Student: The target is the EIIB domain of the glucose-specific PTS component EIICB from Buchnera aphidicola subsp. Baizongia pistaciae: KETALLVISILGGKTNIINLDACITRLRITVLDISKVNQKKLKNLGASGVIVSGSGIQIVFGTQSDHIKTEIDNYMSNTNQ

The starting binder is a nanobody: DVQLVESGGGLVQPGGSLRLSCAASGFTFSRYAMGWFRQAPGKEREFIGAINGKWGIAYYEVSEKGRFTISRDNSKNTLYLQMNSLRPEDTAVYYCAARDVDYGGGKYDYWGQGTLVTVSS

This is the structural model for those sequences.
């Protein structure tokens, strides 16, 4: 949960995240504006890897990826008001 | 085939309100982020804001904050722009656009033909 909030902040906040998915080892995010992403902090997350391509970001969290995706999704859903 | 059709434009007095609609067809609406843009005569196209499909969370450019509200109804495949406190400077052709949020680029793939909003006394 603390990790999920940190990731959201690094990505430019809830309004900058426009899609979220996960595979077995990676969190996959699409952002509205890549310039709002703090890429230095992103690389310092302690993940196994970070890939930035256009508006797409993949973060390699390993087996925690689905957990983190779920926590982000829950936060985004609960703050939609 | 993909279509985006804006409606609701027209002549409105300064200080008035107007609600624009954008009817979408030919793609899975809920999978796309939707944006509003406008273009005044002789000016470049200007981004107003966007709303994601997954959570319905809107982003606004700072200059439009507080006067404009973006919403969507995924069950009706419709995007909305509520404009309040209109000024003559808001006179423009307003466009909706759809952006695939699948991993990758930041391009709007589909555009409407626009609806004219004229703010004049």
């Amino acid at each position: 949960k603390e990790t999920a909030l940190l990731v959201i902040s690094i990505l430019g906040g809830k309004t900058n995240i426009i899609n979220l998915d996960a595979c077995i080892t990676r969190l996959r995010i699409t952002v509205l504006d890549i310039s709002k992403v703090n890429q230095k902090k992103l690389k310092n997350l302690g993940a196994s890897g970070v890939i930035v391509s256009g508006s797409g970001i993949q973060i390699v969290f390993g087996t925690q990826s689905d957990h983190i995706k779920t926590e982000i999704d829950n936060y985004m859903s609960n703050t939609n008001q | 085939d993909v279509q985006l059709v804006e409606s609701g434009g027209g002549l409105v007095q300064p200080g008035g309100s107007l609600r624009l609609s954008c009817a979408a067809s030919g793609f899975t609406f809920s999978r796309y982020a939707m944006g509003w843009f406008r273009q005044a005569p002789g000016k470049e196209r200007e981004f107003i804001g966007a709303i994601n499909g997954k959570w319905g969370i809107a982003y606004y450019e700072v200059s439009e904050k507080g006067r404009f509200t973006i919403s969507r109804d995924n069950s009706k495949n419709t995007l909305y722009l509520q404009m309040n406190s209109l000024r003559p400077e808001d006179t423009a052709v307003y466009y909706c656009a759809a952006r695939d949020v699948d991993y990758g680029g930041g391009k709007y793939d589909y555009w409407g033909q626009g609806t004219l909003v004229t703010v004049s006394s």

Numbering each chain sequentially, how does it sit?

Tutor: All structures and outcomes here are predictions, as none of these binders has been made or assayed. From CDR2, Trp55 lies against target Ile17, Ile18, Asn19, Leu20 and Met76, while Asn52, Lys54, Ile57 and Tyr59 make neighbouring contacts. From CDR3, Arg99, Val101, Tyr103 and Gly104 meet the target's strands and adjoining loops.

Student: What does Tyr103 to Ser do? The tyrosine rests on target Gly56, Ile57 and Gln58, hydrogen bonding to the last.

Tutor: It is predicted to be harmless, but the starting design remains the incumbent, our best so far. Serine only grazes target Thr30 and Ser55, suggesting that the ring's contacts contribute little.

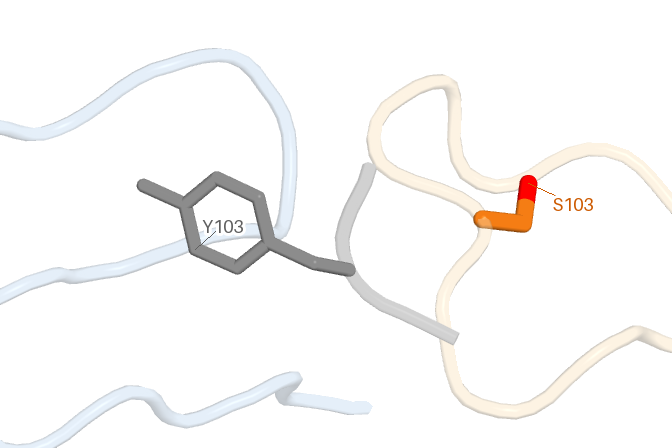
Tyr103 to Ser, with the old binder overlaid on the new pose, old side chain gray, new orange, and target residues, wherever close enough to appear, blue. Throughout, dashed lines are the polar contacts of just the one model drawn; the text follows the consensus of the predictions, so the two can differ.

Student: And Asn52 to Met? The asparagine touches target Ile18 and hydrogen bonds to the backbone of Ile17.

Tutor: This variant ranks far worse and cannot be placed reliably on the target. Methionine is longer and cannot donate that hydrogen bond, so the site probably needs a compact polar group.

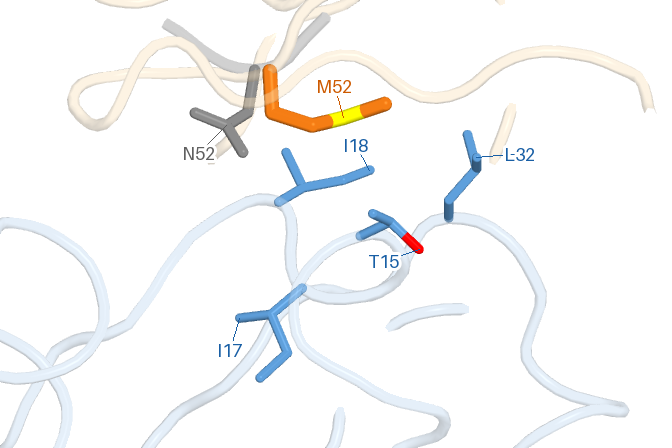
Asn52 to Met, with target Thr15, Ile17, Ile18 and Leu32.

Student: What about Gly53 to Pro with Asp102 to Arg? The glycine has no stable contact, and the aspartate brushes target Asn19 and Thr30.

Tutor: The pair is predicted to be slightly helpful and gives the new incumbent. Pro53 grazes target Ile18, and Arg102 keeps the same light contacts. Binder Lys54 trades its hydrogen bond to the target's Leu20 backbone for a salt bridge with Asp73. Proline may stiffen CDR2, but neither substitution can be credited alone.

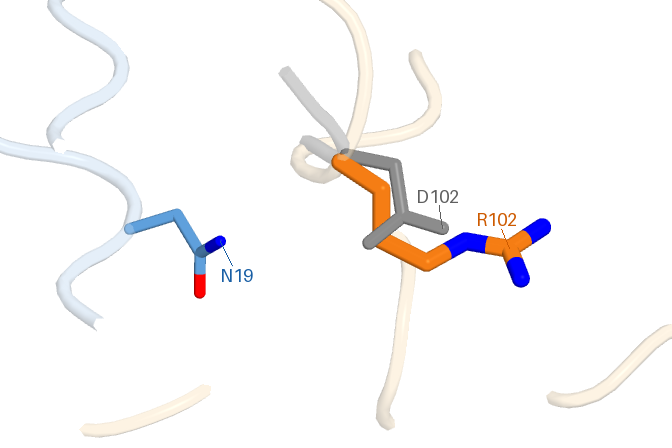
Asp102 to Arg, with target Asn19.

Student: Binder Trp55 now lies against target Ile17, Leu20, Met76 and Ser77, hydrogen bonding to Asp73 and, through its backbone, Asn80. How does Trp55 to Lys fare?

Tutor: It is predicted to weaken binding greatly, and no dependable pose emerges. Lysine could in principle pair with target Asp73, but it probably cannot replace a broad ring covering a largely hydrophobic patch.

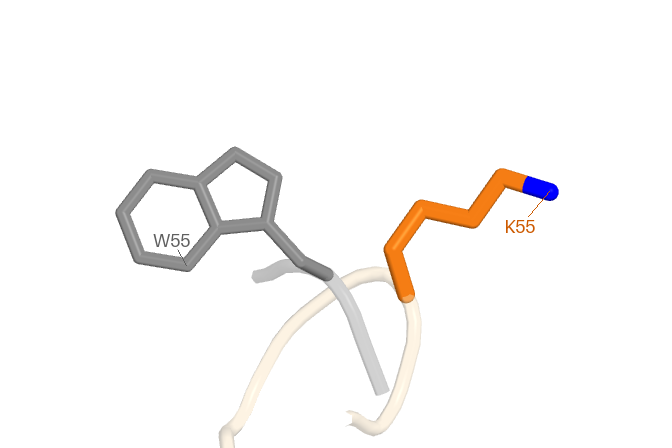
Trp55 to Lys, with the old binder overlaid on the new pose.

Student: Take Ala50 to Asn with Arg99 to Phe. Both original residues touch target Leu32. The arginine also meets target Ile18 and hydrogen bonds to Ser55 and the backbones of Val31 and Leu32.

Tutor: The modelled interface deteriorates sharply. Asn50 still touches target Leu32, and Phe99 meets target Ile18 and Thr30, but the arginine's hydrogen bonds vanish, and binder Tyr59 loses target Lys36. Phenylalanine's lack of side-chain donors is a plausible cause, though Asn50 may share the blame.

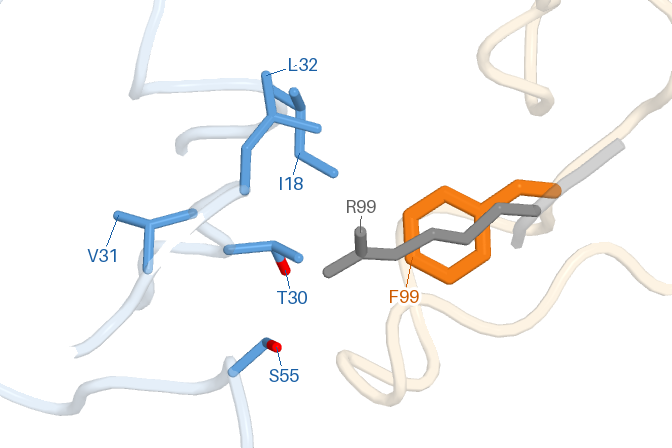
Arg99 to Phe, with target Ile18, Thr30, Val31, Leu32 and Ser55.

Student: What happens with Gly105 to Ser, where the glycine has no lasting target contact?

Tutor: It is predicted to strengthen binding and joins the incumbent. Serine makes no lasting contact either, so contacts do not explain the gain. It might restrict CDR3's flexibility.

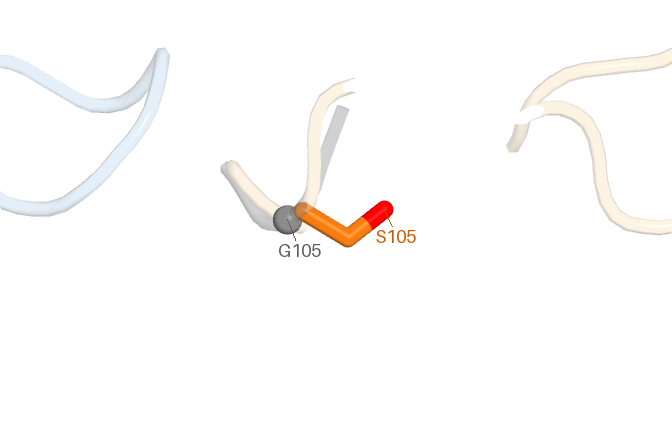
Gly105 to Ser in the binder.

Student: And Gly56 to Asn with Gly104 to Ile? Binder Gly56 has no regular partner, while Gly104 bonds backbone to backbone with target Ser55.

Tutor: This variant probably ranks worse, so the incumbent stays. Asn56 skims target Gln81. Ile104 keeps the backbone bond and lies against target Ser53, Ser55 and Gly56. Those contacts do not explain a loss, and the two substitutions' effects cannot be separated.

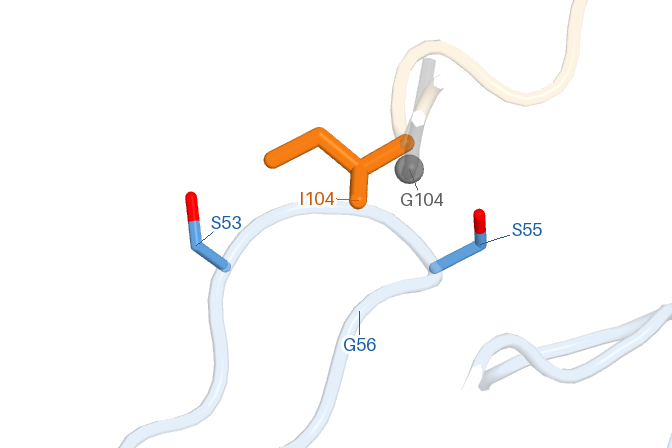
Gly104 to Ile, with target Ser53, Ser55 and Gly56.

Student: In the incumbent, Tyr103 only brushes target Thr30. What does Tyr103 to Asn do?

Tutor: It ranks about level and is not kept. Asparagine lightly touches target Thr30 and Ser55. As with serine here, the ring appears dispensable.

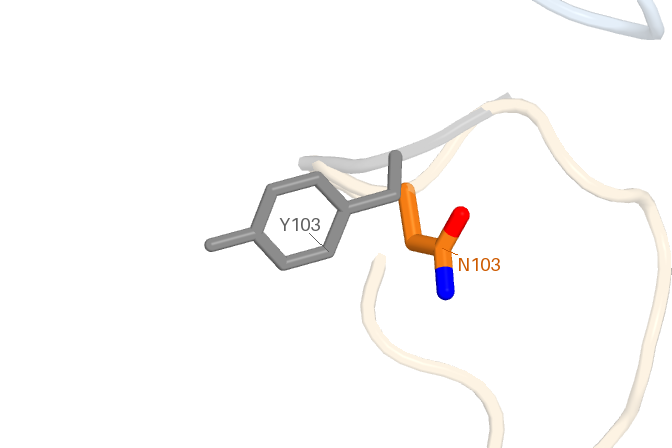
Tyr103 to Asn in the binder.

Student: How about Gly56 to Leu, at that binder position with no regular partner?

Tutor: It is predicted to improve binding slightly and is carried forward. Leucine finds no consistent target contact, so the reason is unclear, though an effect on CDR2's shape is possible.

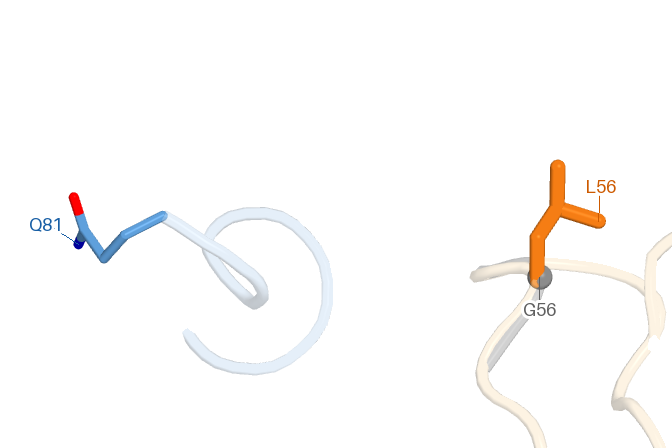
Gly56 to Leu, with target Gln81.

Student: What of Gly104 to Ser, given the glycine's backbone bond to target Ser55?

Tutor: Predicted binding hardly changes, and the incumbent stands. Serine retains that bond and adds hydrogen bonding to target Ser55 and the Ser53 backbone, while binder Tyr59 loses its bond to target Lys36. The new bonds may merely replace ones to water.

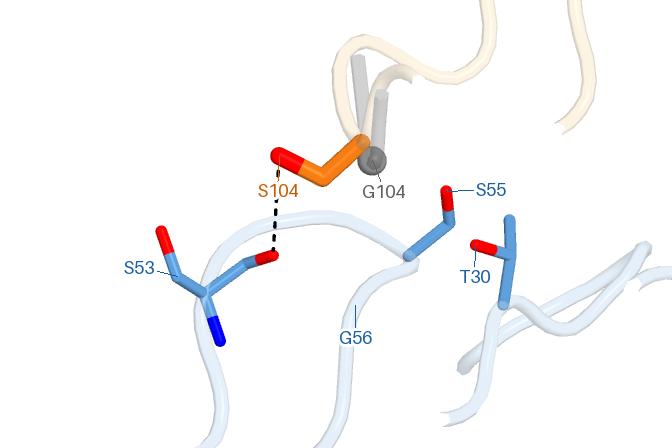
Gly104 to Ser, with target Thr30, Ser53, Ser55 and Gly56.

Student: And Gly104 to Phe, starting from the same backbone contact?

Tutor: It is predicted to be harmless, without displacing the incumbent. The bond survives, the phenylalanine rests on target Gly56, and binder Phe47 reaches target Leu32. There seems to be room for bulk but little reward.

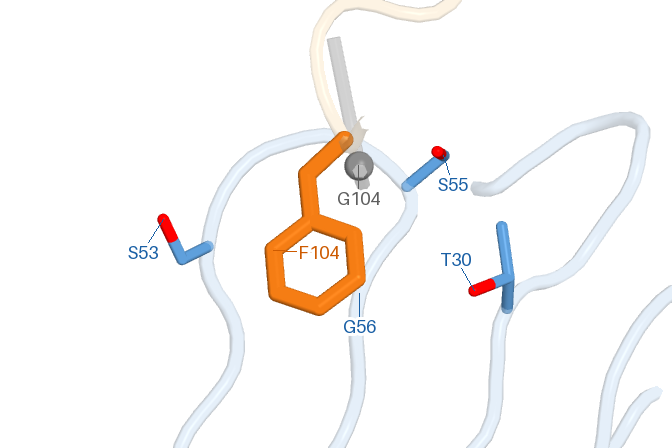
Gly104 to Phe, with target Thr30, Ser53, Ser55 and Gly56.

Student: Consider Trp55 to Val with Tyr59 to Glu. The tryptophan still covers its patch and bonds to target Asp73. The tyrosine lies against target Thr15, Leu32 and Lys36, hydrogen bonding to that lysine.

Tutor: Together they are predicted to impair binding severely, leaving no trustworthy pose. Losing both aromatic surfaces probably costs more than pairing glutamate with target Lys36 could repay. That fits the result for Trp55 to Lys, but leaves Tyr59's own importance unsettled.

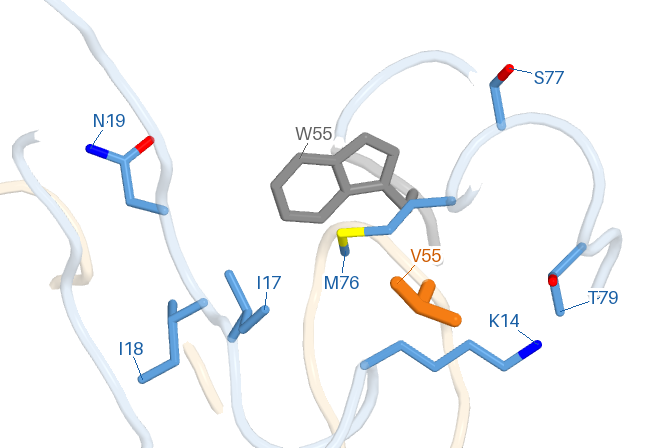
Trp55 to Val, with target Lys14, Ile17, Ile18, Asn19, Met76, Ser77 and Thr79.

Student: What about Val101 to Ser? The valine touches target Ile18 and Asn19, and its backbone bonds to Thr30.

Tutor: The variant ranks much the same and is not adopted. Serine keeps the contacts with target Ile18 and Thr30, which may be what matters here. Binder Gly104 loses its bond to target Ser55 without evident cost.

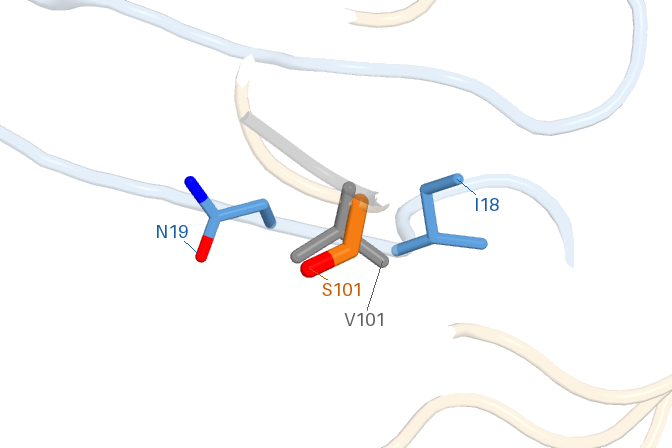
Val101 to Ser, with target Ile18 and Asn19.

Student: And Gly104 to Asp, where the incumbent still has that bond to target Ser55?

Tutor: The modelled interface neither improves nor deteriorates appreciably, so the incumbent holds. Aspartate preserves the bond and also touches and hydrogen bonds to target Ser53. As with serine and phenylalanine, tolerance may reflect a contact made through the backbone.

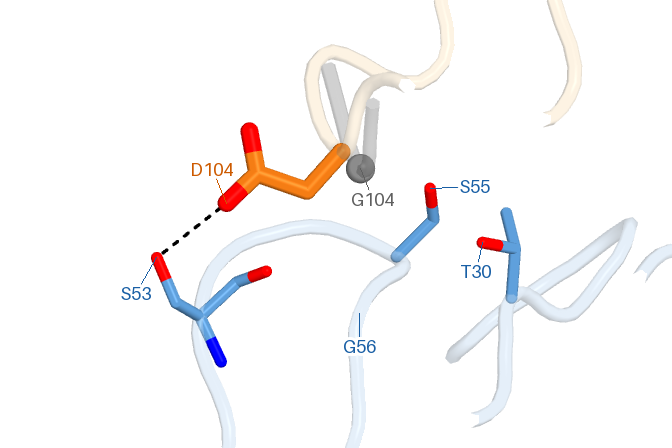
Gly104 to Asp, with target Thr30, Ser53, Ser55 and Gly56.

Student: Which design is best overall?

Tutor: The one carrying Gly53 to Pro, Gly56 to Leu, Asp102 to Arg and Gly105 to Ser. It ranks far better than the start, with a confidently predicted interface: DVQLVESGGGLVQPGGSLRLSCAASGFTFSRYAMGWFRQAPGKEREFIGAINPKWLIAYYEVSEKGRFTISRDNSKNTLYLQMNSLRPEDTAVYYCAARDVRYGSGKYDYWGQGTLVTVSS

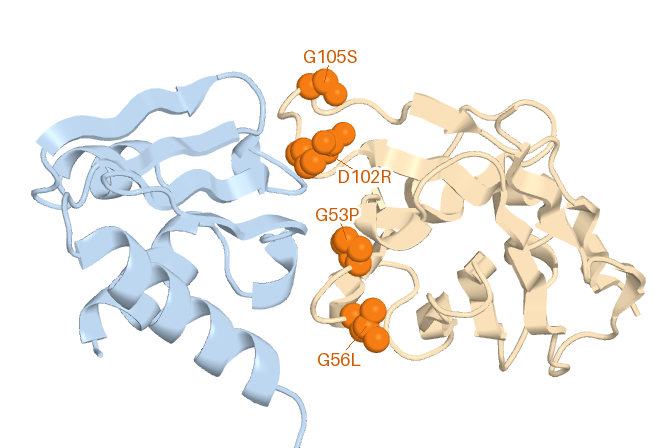
The final complex, target pale blue and binder pale orange, with side chains that differ from the start as orange spheres.

Student: So what does this target want from a binder?

Tutor: The predictions favor a compact hydrogen bonding residue at binder position 52, facing the target's Ile17 backbone, and tryptophan at 55, covering target Ile17, Leu20 and Met76 while bonding to Asp73. They also support keeping Arg99's donors for target Val31, Leu32 and Ser55, and Tyr59's ring beside target Lys36, although that evidence comes from paired substitutions. Binder positions 101, 103 and 104 tolerate the single substitutions tried, but extra contacts at 104 bring no clear benefit.

The predicted gains come at positions with little direct contact, and each includes replacing a glycine, perhaps steadying a loop. So keep Pro53, Leu56, Arg102 and Ser105, and avoid a long nonpolar side chain at 52, losing the ring at 55, or stripping the donors from 99.